The target is a 4'-phosphopantetheinyl transferase superfamily protein from Streptomycetaceae: MPPRRRTDFLTGRSALHRALRAAGLAADAVLCDGPRPLLPEGVSASISHSGGVAVAVAGPWDRFRTLGVDLELSSLPLEAAHLVLRGPETRLLRGAPDAAARRLLTLYSAKEAAFKALSPVIGPELLGLRDIRLEASADGYLAQATRQPGPLLHVSTRQLPQGVLCWAVPQG

The starting design is a minibinder of 72 residues: MRVRFRSRDSSSALQRVFVYRDDDGRVRSLLIRIAYPDGRYVPVFVERNREILESLLAVFSDDDFRREPEED

Predicted complex (target, then binder):
């Protein structure tokens, strides 16, 4: 009479399982406990769902101490900028209003990816997206926590007509 | 079956995109392999919602990537 609920839940994480296999990592021991997966030793991973799409990234922990991914298939009003951005970061929104709205969504998603990567390392002291500083770079953004020691991340972005995909890895 | 694309301008990372199709030829999933200059690489796996997958694939096919000759 043992319950099978935890086992069935683990096998429902198709995208994460596929990302782990693509990285050459052990996928059999993936557990899901609430909003984040319980990963085998030696694994870093992140998942995101939006608009019926599932996204996962995974890698070996000795090469990627942290990982994050975020998919956004919706819009943010410019009025939400103060919830996402720190004051100096508002200069990243310069330009026409429609381009600024798209950039705000991109910055939001970049910070979400960075937050997912930093949260396991920093812990509960990382409270939200305003605790993450972004700086523009040639290939995306550099991200780091503003008040806690933590790794410097690179966040890559891919624009879609319907939204944006971002992933965060340790800056090498 | 998968088709491979390689990024044309890799300033920090080389990206290859593998397209997996189902038996009727529709895109089922994408694997984006990102290879960093320091020898690290990571897969980003994307599945479900064929319309979104096709949009993402079109981005890789146009300006930033070229199709490689090797196919599954």
């Amino acid at each position: 009479m043992p319950p099978r609920r935890r086992t069935d839940f683990l096998t429902g994480r198709s995208a994460l399982h596929r990302a782990l296999r693509a990285a050459g990592l052990a996928a059999d021991a993936v557990l899901c406990d609430g909003p984040r997966p319980l990963l085998p030793e030696g694994v870093s991973a992140s998942i995101s769902h939006s608009g019926g799409v599932a996204v996962a990234v995974a890698g070996p922990w000795d090469r990627f101490r942290t990982l994050g991914v975020d998919l956004e298939l919706s819009s943010l009003p410019l009025e939400a900028a103060h919830l996402v951005l720190r004051g100096p970061e508002t200069r990243l929104l310069r330009g026409a209003p429609d381009a600024a709205a798209r950039r705000l969504l991109t910055l939001y998603s970049a910070k979400e990816a960075a937050f997912k990567a930093l949260s396991p390392v920093i812990g509960p002291e990382l409270l939200g997206l305003r605790d993450i500083r972004l700086e523009a770079s040639a290939d995306g953004y550099l991200a780091q926590a503003t008040r806690q020691p933590g790794p410097l991340l690179h966040v890559s972005t891919r624009q879609l007509p319907q939204g944006v995909l971002c992933w965060a890895v340790p800056q090498g | 079956m998968r088709v491979r694309f390689r990024s044309r301008d890799s300033s920090s990372a080389l990206q290859r995109v593998f397209v997996y199709r189902d038996d009727d030829g529709r895109v089922r999933s994408l694997l984006i392999r990102i290879a960093y200059p320091d020898g690290r690489y990571v897969p980003v796996f994307v599945e479900r919602n064929r319309e979104i997958l096709e949009s993402l694939l079109a981005v890789f096919s146009d300006d930033d990537f070229r199709r490689e000759p090797e196919e599954d």

The site centers on a target strand, Val53 to Pro60. It is flanked by an alanine-rich helix carrying Arg18 and by a largely hydrophobic surface that includes Phe64, Leu165, Trp167 and Val169. The binder's third strand pairs with this target strand, while its other strands and its helix cover nearby side chains.

All structures here are modelled, so every effect on binding is a prediction rather than a measurement. Each variant carries substitutions in the binder and is compared with the reference, the best design up to that point.

## Variant 1: Tyr36Arg

Tyr36Arg is predicted to bind worse than the starting design. Binder Tyr36, on the second strand, lies against target Phe64 and Val169. With arginine, the complex cannot be modelled with confidence, so its new contacts are unknown. A flexible, charged side chain probably suits this nonpolar patch poorly.

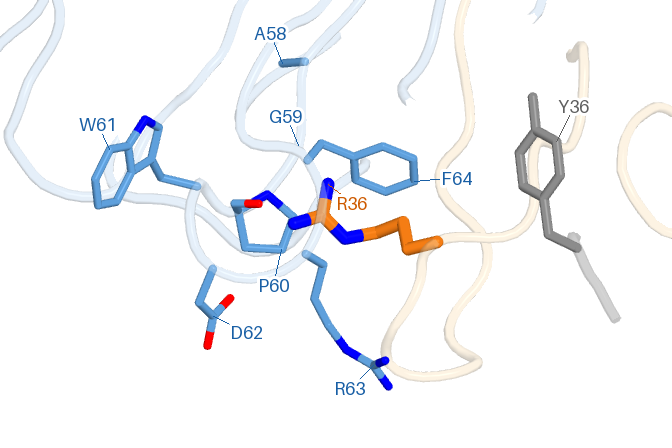
Tyr36Arg overlaid on the earlier design's pose near target Arg63 and Phe64, with the old side chain gray, the new one orange and target residues blue. The close-ups each come from a single predicted structure, whose polar contacts are dashed; the text follows the consensus of the predictions, so the two can differ.

## Variant 2: Pro43Tyr

With Pro43Tyr, the modelled interface improves. Both residues touch Ala22 and Ala23 of the target helix, but tyrosine adds a backbone hydrogen bond with target Ala58. Proline has no amide hydrogen to donate, so replacing it plausibly lets the strands pair further. Elsewhere, binder Glu47 gains a salt bridge with target Arg18, and binder Phe60 leaves target Arg158. This variant becomes the reference.

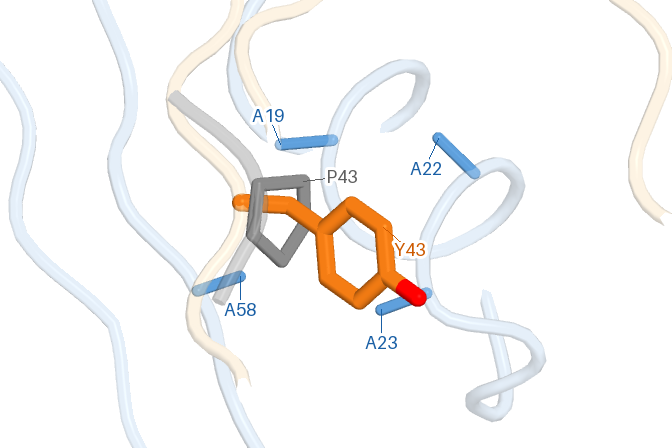
Pro43Tyr with target Ala19, Ala22, Ala23 and Ala58.

## Variant 3: Tyr36Met/Asp38Leu

Tyr36Met/Asp38Leu ranks worse and is set aside. Methionine still reaches target Phe64 and Val169 but loses the hydrogen bond that tyrosine makes to target Trp167 in the reference. In the adjoining loop, binder Asp38 only grazes target Gly172, and leucine finds no lasting partner. Binder Arg40 also loses its bond to the backbone of target Pro170. Either substitution could be responsible.

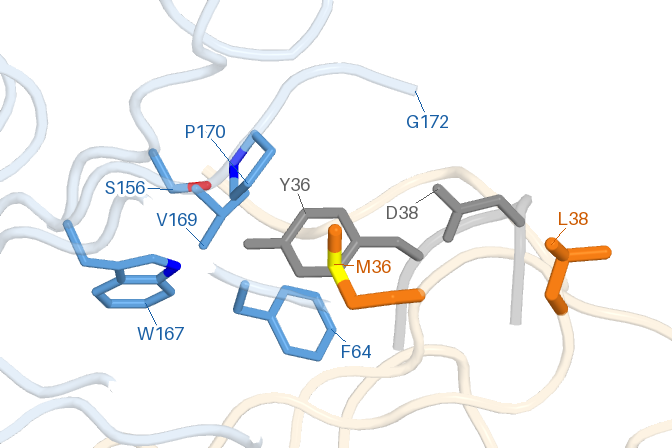
Tyr36Met/Asp38Leu with target Phe64, Trp167, Val169 and Gly172.

## Variant 4: Tyr20Met/Arg48Phe/Asn49Gln

The interface deteriorates in the model of Tyr20Met/Arg48Phe/Asn49Gln, so the reference stands. Binder position 20 makes no consistent contact with either side chain. In the loop after the third strand, Phe48 gives up arginine's hydrogen bond and packing with target Thr11. Binder Gln49 rests on target Gly52, losing asparagine's bond to the Gly51 backbone and its contact with Val53. These losses may explain the result, though their shares cannot be separated.

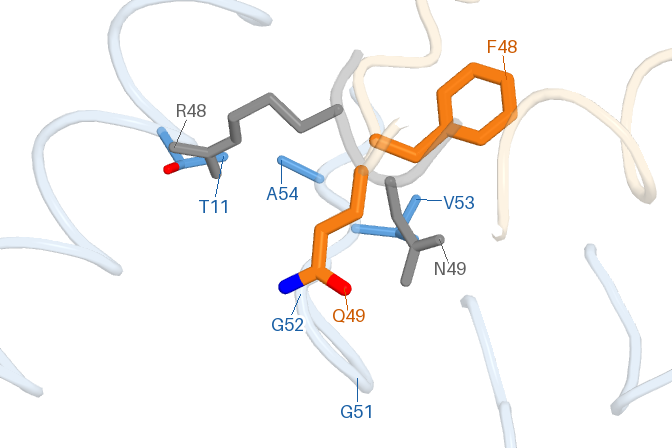
Arg48Phe and Asn49Gln with target Thr11, Gly51, Gly52 and Val53.

## Variant 5: Ile34Phe

Ile34Phe is expected to hurt and is not kept. Both side chains sit on target Trp167 from the binder's second strand. Binder Tyr36 loses its hydrogen bond to that tryptophan, while binder Phe60 gains contacts with target Arg158 and Trp167, and binder Asp63 forms a salt bridge with Arg158. The larger ring may disturb its neighbors, but these mixed changes offer no clear explanation.

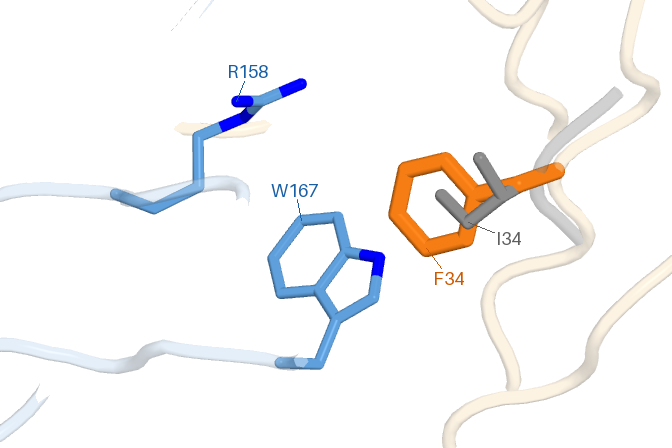
Ile34Phe with target Arg158 and Trp167.

## Variant 6: Phe5Thr/Arg40Met

Phe5Thr/Arg40Met is computed to be favorable and becomes the reference. Binder position 5 has no stable target contact before or after. On the third strand, Met40 gives up arginine's hydrogen bonds to the backbone of target Arg63 and Pro170, keeps the packing on Arg63 and Phe64, and adds Pro60. Binder Asp38 now forms a salt bridge with target Arg63.

Removing a positive charge beside that arginine is a plausible benefit, although neither substitution is tested alone. The bond from binder Tyr36 to target Trp167 disappears here too, so it seems dispensable.

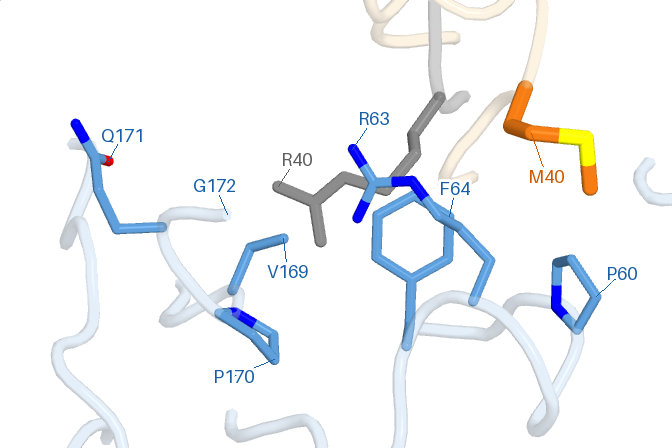
Arg40Met with target Pro60, Arg63, Phe64 and Pro170.

## Variant 7: Asn49Asp

Asn49Asp ranks worse, leaving the reference in place. Aspartate preserves the contact with target Val53 but loses the hydrogen bond to the backbone of target Gly51. Asparagine's side-chain amide can donate to a carbonyl, whereas a charged carboxylate cannot, which probably matters in this loop arrangement.

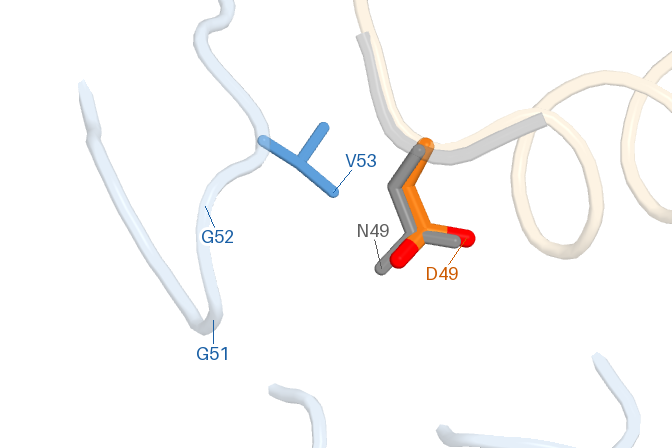
Asn49Asp with target Gly51, Gly52 and Val53.

## Variant 8: Arg48Gly

Arg48Gly is predicted to bind better and is carried forward. In the current reference, binder Arg48 merely brushes target His49 and Gly52 to Ala54, and glycine also makes little contact. The notable change is next door: binder Asn49 trades its contacts with target Gly51 and Val53 for a backbone-to-backbone hydrogen bond with Gly52. Glycine's conformational freedom may allow the loop to adopt this pairing.

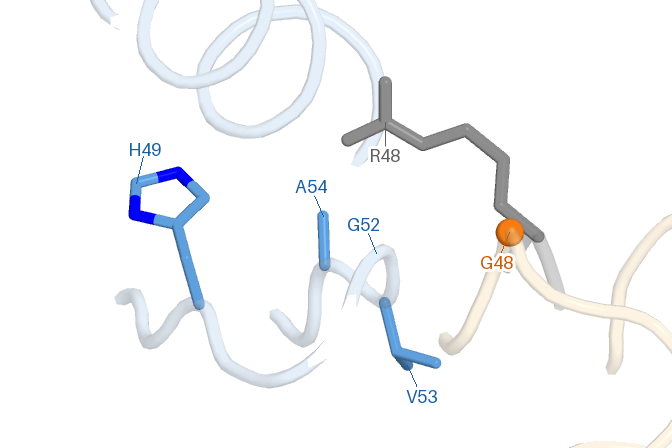
Arg48Gly with target His49, Gly52, Val53 and Ala54.

## Variant 9: Ile52Val

Ile52Val ranks about level with the reference and is not adopted. From the binder's helix, valine reaches the same target residues as isoleucine: Val53, Leu73 and Gln162. The extra carbon of isoleucine apparently adds little.

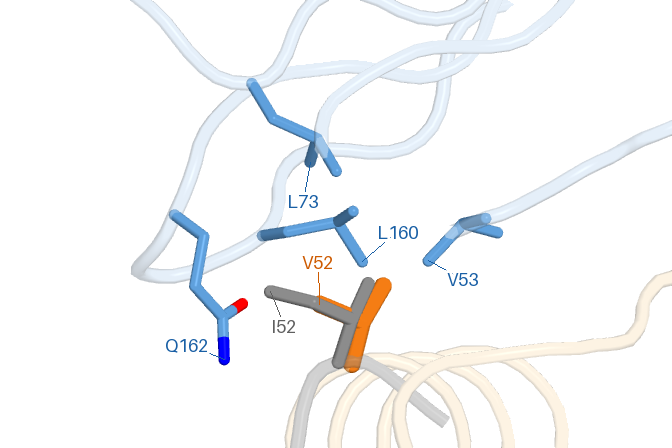
Ile52Val with target Val53, Leu73, Leu160 and Gln162.

## Variant 10: Phe45Glu/Glu47Trp/Ile52Val

Phe45Glu/Glu47Trp/Ile52Val leaves the prediction essentially unchanged, and the reference stays. Binder Glu45 lies where phenylalanine did, on target Ala15, Arg18 and Ala19. Binder Trp47 exchanges glutamate's hydrogen bonds to target Ser14 and Ala15, and its salt bridge with Arg18, for packing on Thr11, Ser14 and Arg18. Binder Val52 loses touch with target Gln162.

Positions 45 and 47 keep their backbone bonds with target Ala56 and Ala54. That may be why such different side chains are tolerated, though gains and losses could also cancel.

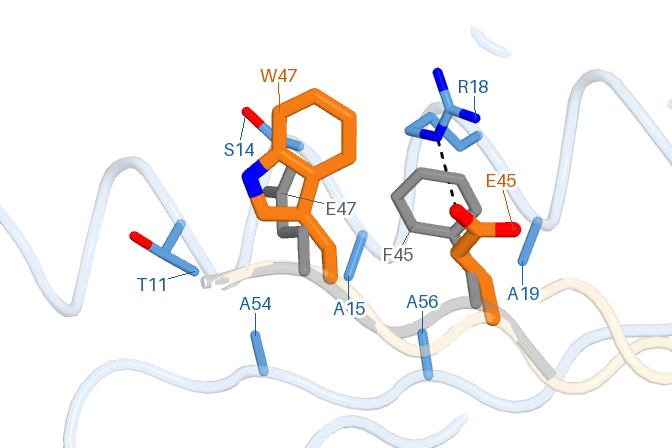
Phe45Glu and Glu47Trp with target Thr11, Ser14, Ala15, Arg18, Ala54 and Ala56.

## Variant 11: Tyr36Phe/Met40Asp/Ser55Ala

Tyr36Phe/Met40Asp/Ser55Ala is computed to be roughly neutral and is not retained. Binder Phe36 keeps a ring on target Phe64 and Val169 and adds Gly172. Binder Asp40 still touches target Arg63 and Phe64 but no longer Pro60, and Ala55 in the binder's helix loses serine's hydrogen bond to target Gln162. In this combination, neither hydroxyl appears essential, nor does a hydrophobic residue at position 40.

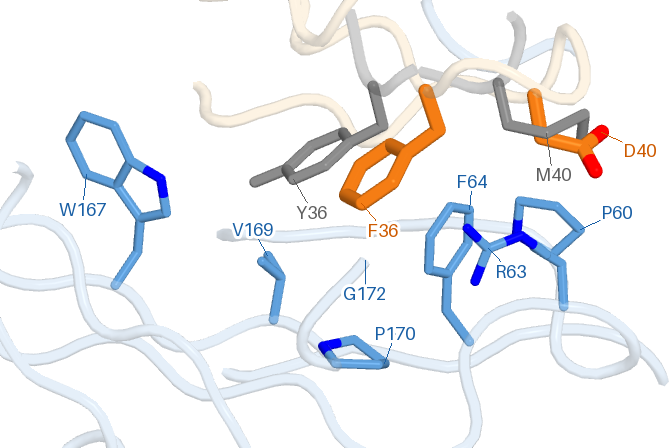
Tyr36Phe and Met40Asp with target Pro60, Arg63, Phe64, Val169 and Gly172.

## Variant 12: Tyr41Ser

The modelled interface is about as good with Tyr41Ser, so the reference holds. Although it is on the pairing strand, binder position 41 only skims target Gly59, Pro60 and Phe64 with either side chain. Neighboring binder Val42 gains contact with target Val57, to no evident benefit.

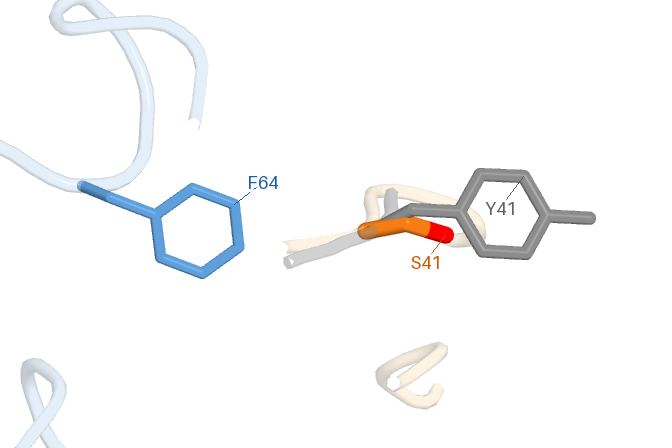
Tyr41Ser with target Phe64.

## Variant 13: Val42Ala/Tyr43Phe

Val42Ala/Tyr43Phe makes no appreciable difference to the ranking and is left behind. Binder Ala42 still meets target Phe64. Binder Phe43 preserves both the packing on target Ala22 and Ala23 and the backbone bond with Ala58. This suggests that the earlier gain from replacing proline owes little to tyrosine's hydroxyl.

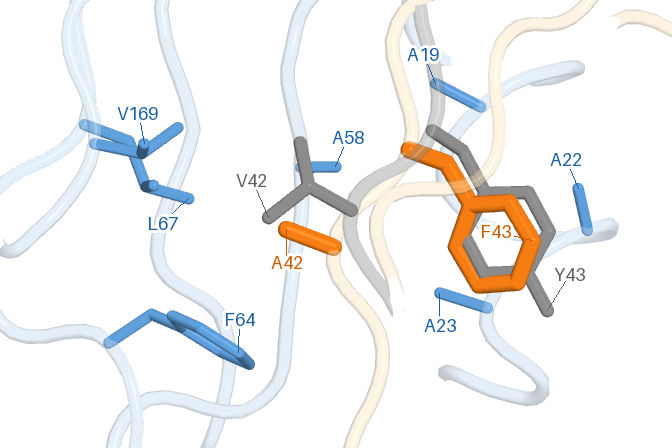
Val42Ala/Tyr43Phe with target Ala22, Ala23, Ala58 and Phe64.

## Variant 14: Ala13Phe/Tyr41Ser/Val46Ile

Ala13Phe/Tyr41Ser/Val46Ile is expected to help and becomes the reference. In a binder loop where alanine has no regular partner, Phe13 reaches target His154 and Val169. Binder Ser41 remains peripheral, and Ile46 sits on target Val55 as valine does. Binder Gln15 shifts its hydrogen bond from target Arg158 to Trp167, and binder Ile32 replaces Ile34 against that tryptophan. Binder Tyr36 leaves target Val169.

Tyr41Ser was neutral alone, so the new aromatic packing is an attractive explanation, but a contribution from Val46Ile cannot be excluded.

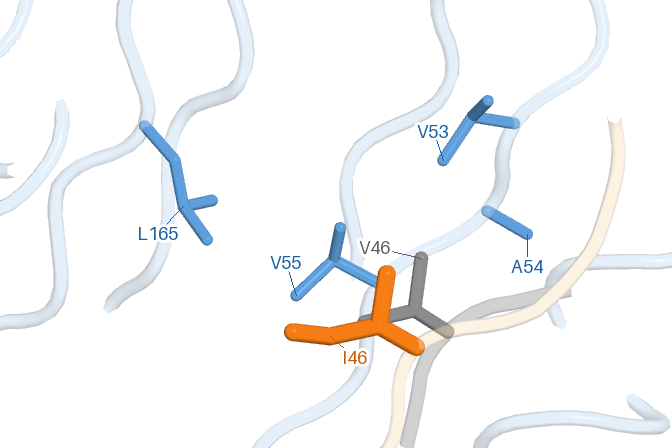
Val46Ile with target Val53, Ala54, Val55 and Leu165.

## Variant 15: Val42Ala/Pro69Leu

Val42Ala/Pro69Leu is predicted to bind about as well as the reference, which is retained. Alanine keeps valine's contacts with target Phe64 and Leu67, again suggesting that a small side chain suffices. Binder position 69, near the chain's end, has no persistent target contact in either form.

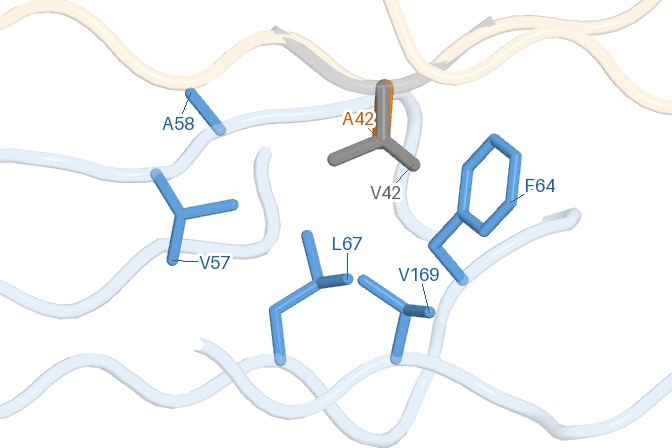
Val42Ala with target Val57, Phe64, Leu67 and Val169.

## Variant 16: Asn49Asp

On the present reference, Asn49Asp ranks about the same and is not taken up. Both residues make the backbone bond with target Gly52, although binder Ile52 loses contact with target Gln162. In variant 7, this substitution removed a bond to target Gly51. Since Arg48Gly, position 49 has bonded through its main chain, which probably explains why the side chain now matters less.

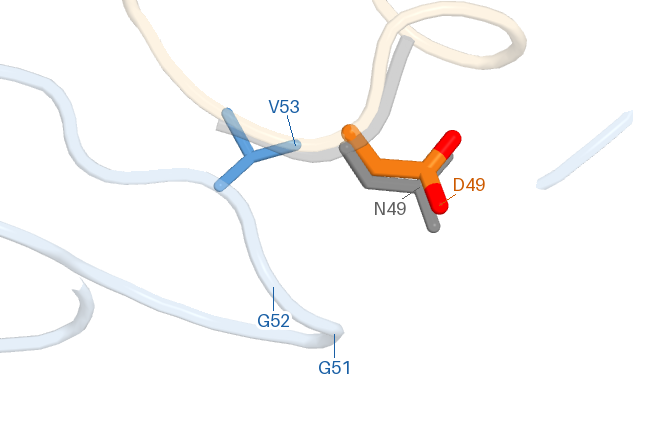
Asn49Asp with target Gly51, Gly52 and Val53.

## Variant 17: Gln15Leu/Asn49Asp/Asp62Ser

Gln15Leu/Asn49Asp/Asp62Ser has little computed effect, and the reference continues. On the binder's first strand, Leu15 loses glutamine's hydrogen bonds to target Ser156 and Trp167 and only brushes Arg158. Binder Asp49 keeps its backbone bond, and position 62 has no steady partner either way.

Binder Phe13 moves from target His154 and Val169 to Trp167, where binder Ile34 replaces Ile32, and binder Tyr36 regains target Val169. This repacking may offset the lost bonds.

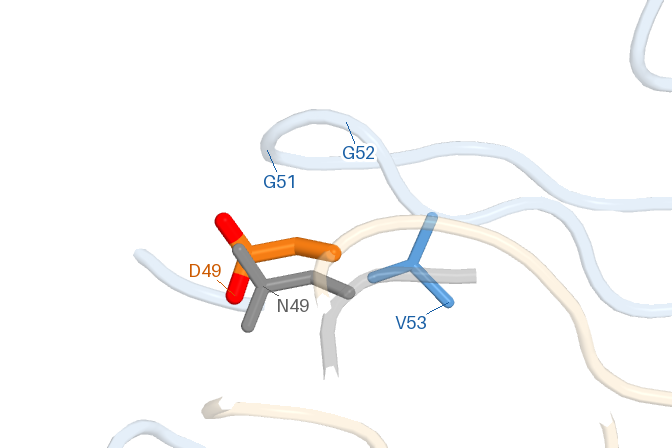
Asn49Asp with target Gly51, Gly52 and Val53.

## Variant 18: Gln15Leu

Gln15Leu alone is also predicted to be about neutral and is not adopted. Leucine cannot make glutamine's two hydrogen bonds, but here it stays against target Trp167, joined by binder Ile34. Binder Tyr36, Met40 and Asp64 lose contacts with target Arg63, Pro60 and Arg158, respectively. Nonpolar contact with the tryptophan may compensate, though the contacts do not settle this.

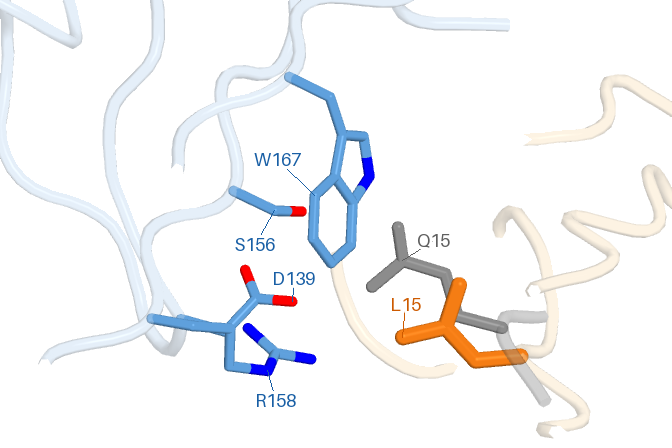
Gln15Leu with target Asp139, Ser156, Arg158 and Trp167.

## The resulting design and its site

The best design is variant 14, which carries Phe5Thr/Ala13Phe/Arg40Met/Tyr41Ser/Pro43Tyr/Val46Ile/Arg48Gly. It ranks far better than the start, and its interface is predicted with confidence.

Its sequence is: MRVRTRSRDSSSFLQRVFVYRDDDGRVRSLLIRIAYPDGMSVYVFIEGNREILESLLAVFSDDDFRREPEED

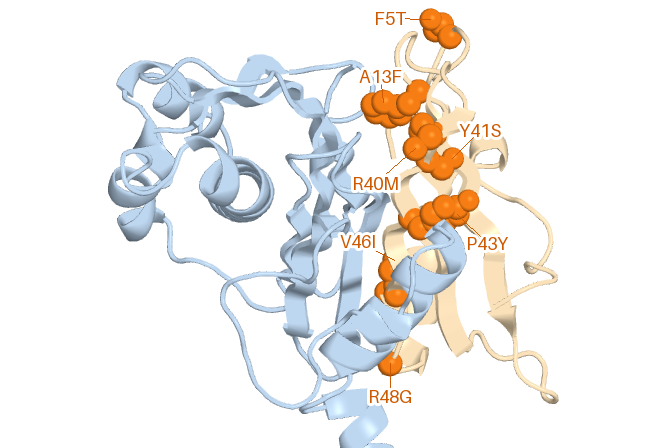
The whole final complex, with the target pale blue, the binder pale orange and side chains that differ from the start as orange spheres.

The predictions favor extended backbone pairing, with binder positions 43, 45, 47 and 49 bonded to target Ala58, Ala56, Ala54 and Gly52. Position 43 does well with tyrosine or phenylalanine against the target helix, and glycine suits the loop at 48. Side chains at 45 and 47 appear more flexible in identity, at least when changed together.

Around this strand, the models favor nonpolar coverage. Binder position 36 suits an aromatic ring beside target Phe64, and Phe13 covers target His154 and Val169, though its benefit is not isolated. Binder Ile32, Val44 and Phe60 meet target Trp167, while Ile46, Ile52 and Leu56 cover target Val55, Val53 and Leu165. Binder position 42 can be small, and 52 accepts valine. Near target Arg63, the preferred designs have aspartate at binder position 38 and methionine or aspartate at 40.

The predictions argue against proline at binder position 43, arginine at 36 and phenylalanine at 34, and less firmly against arginine at 40. They also disfavor aspartate at 49 when that residue depends on a side-chain bond to target Gly51.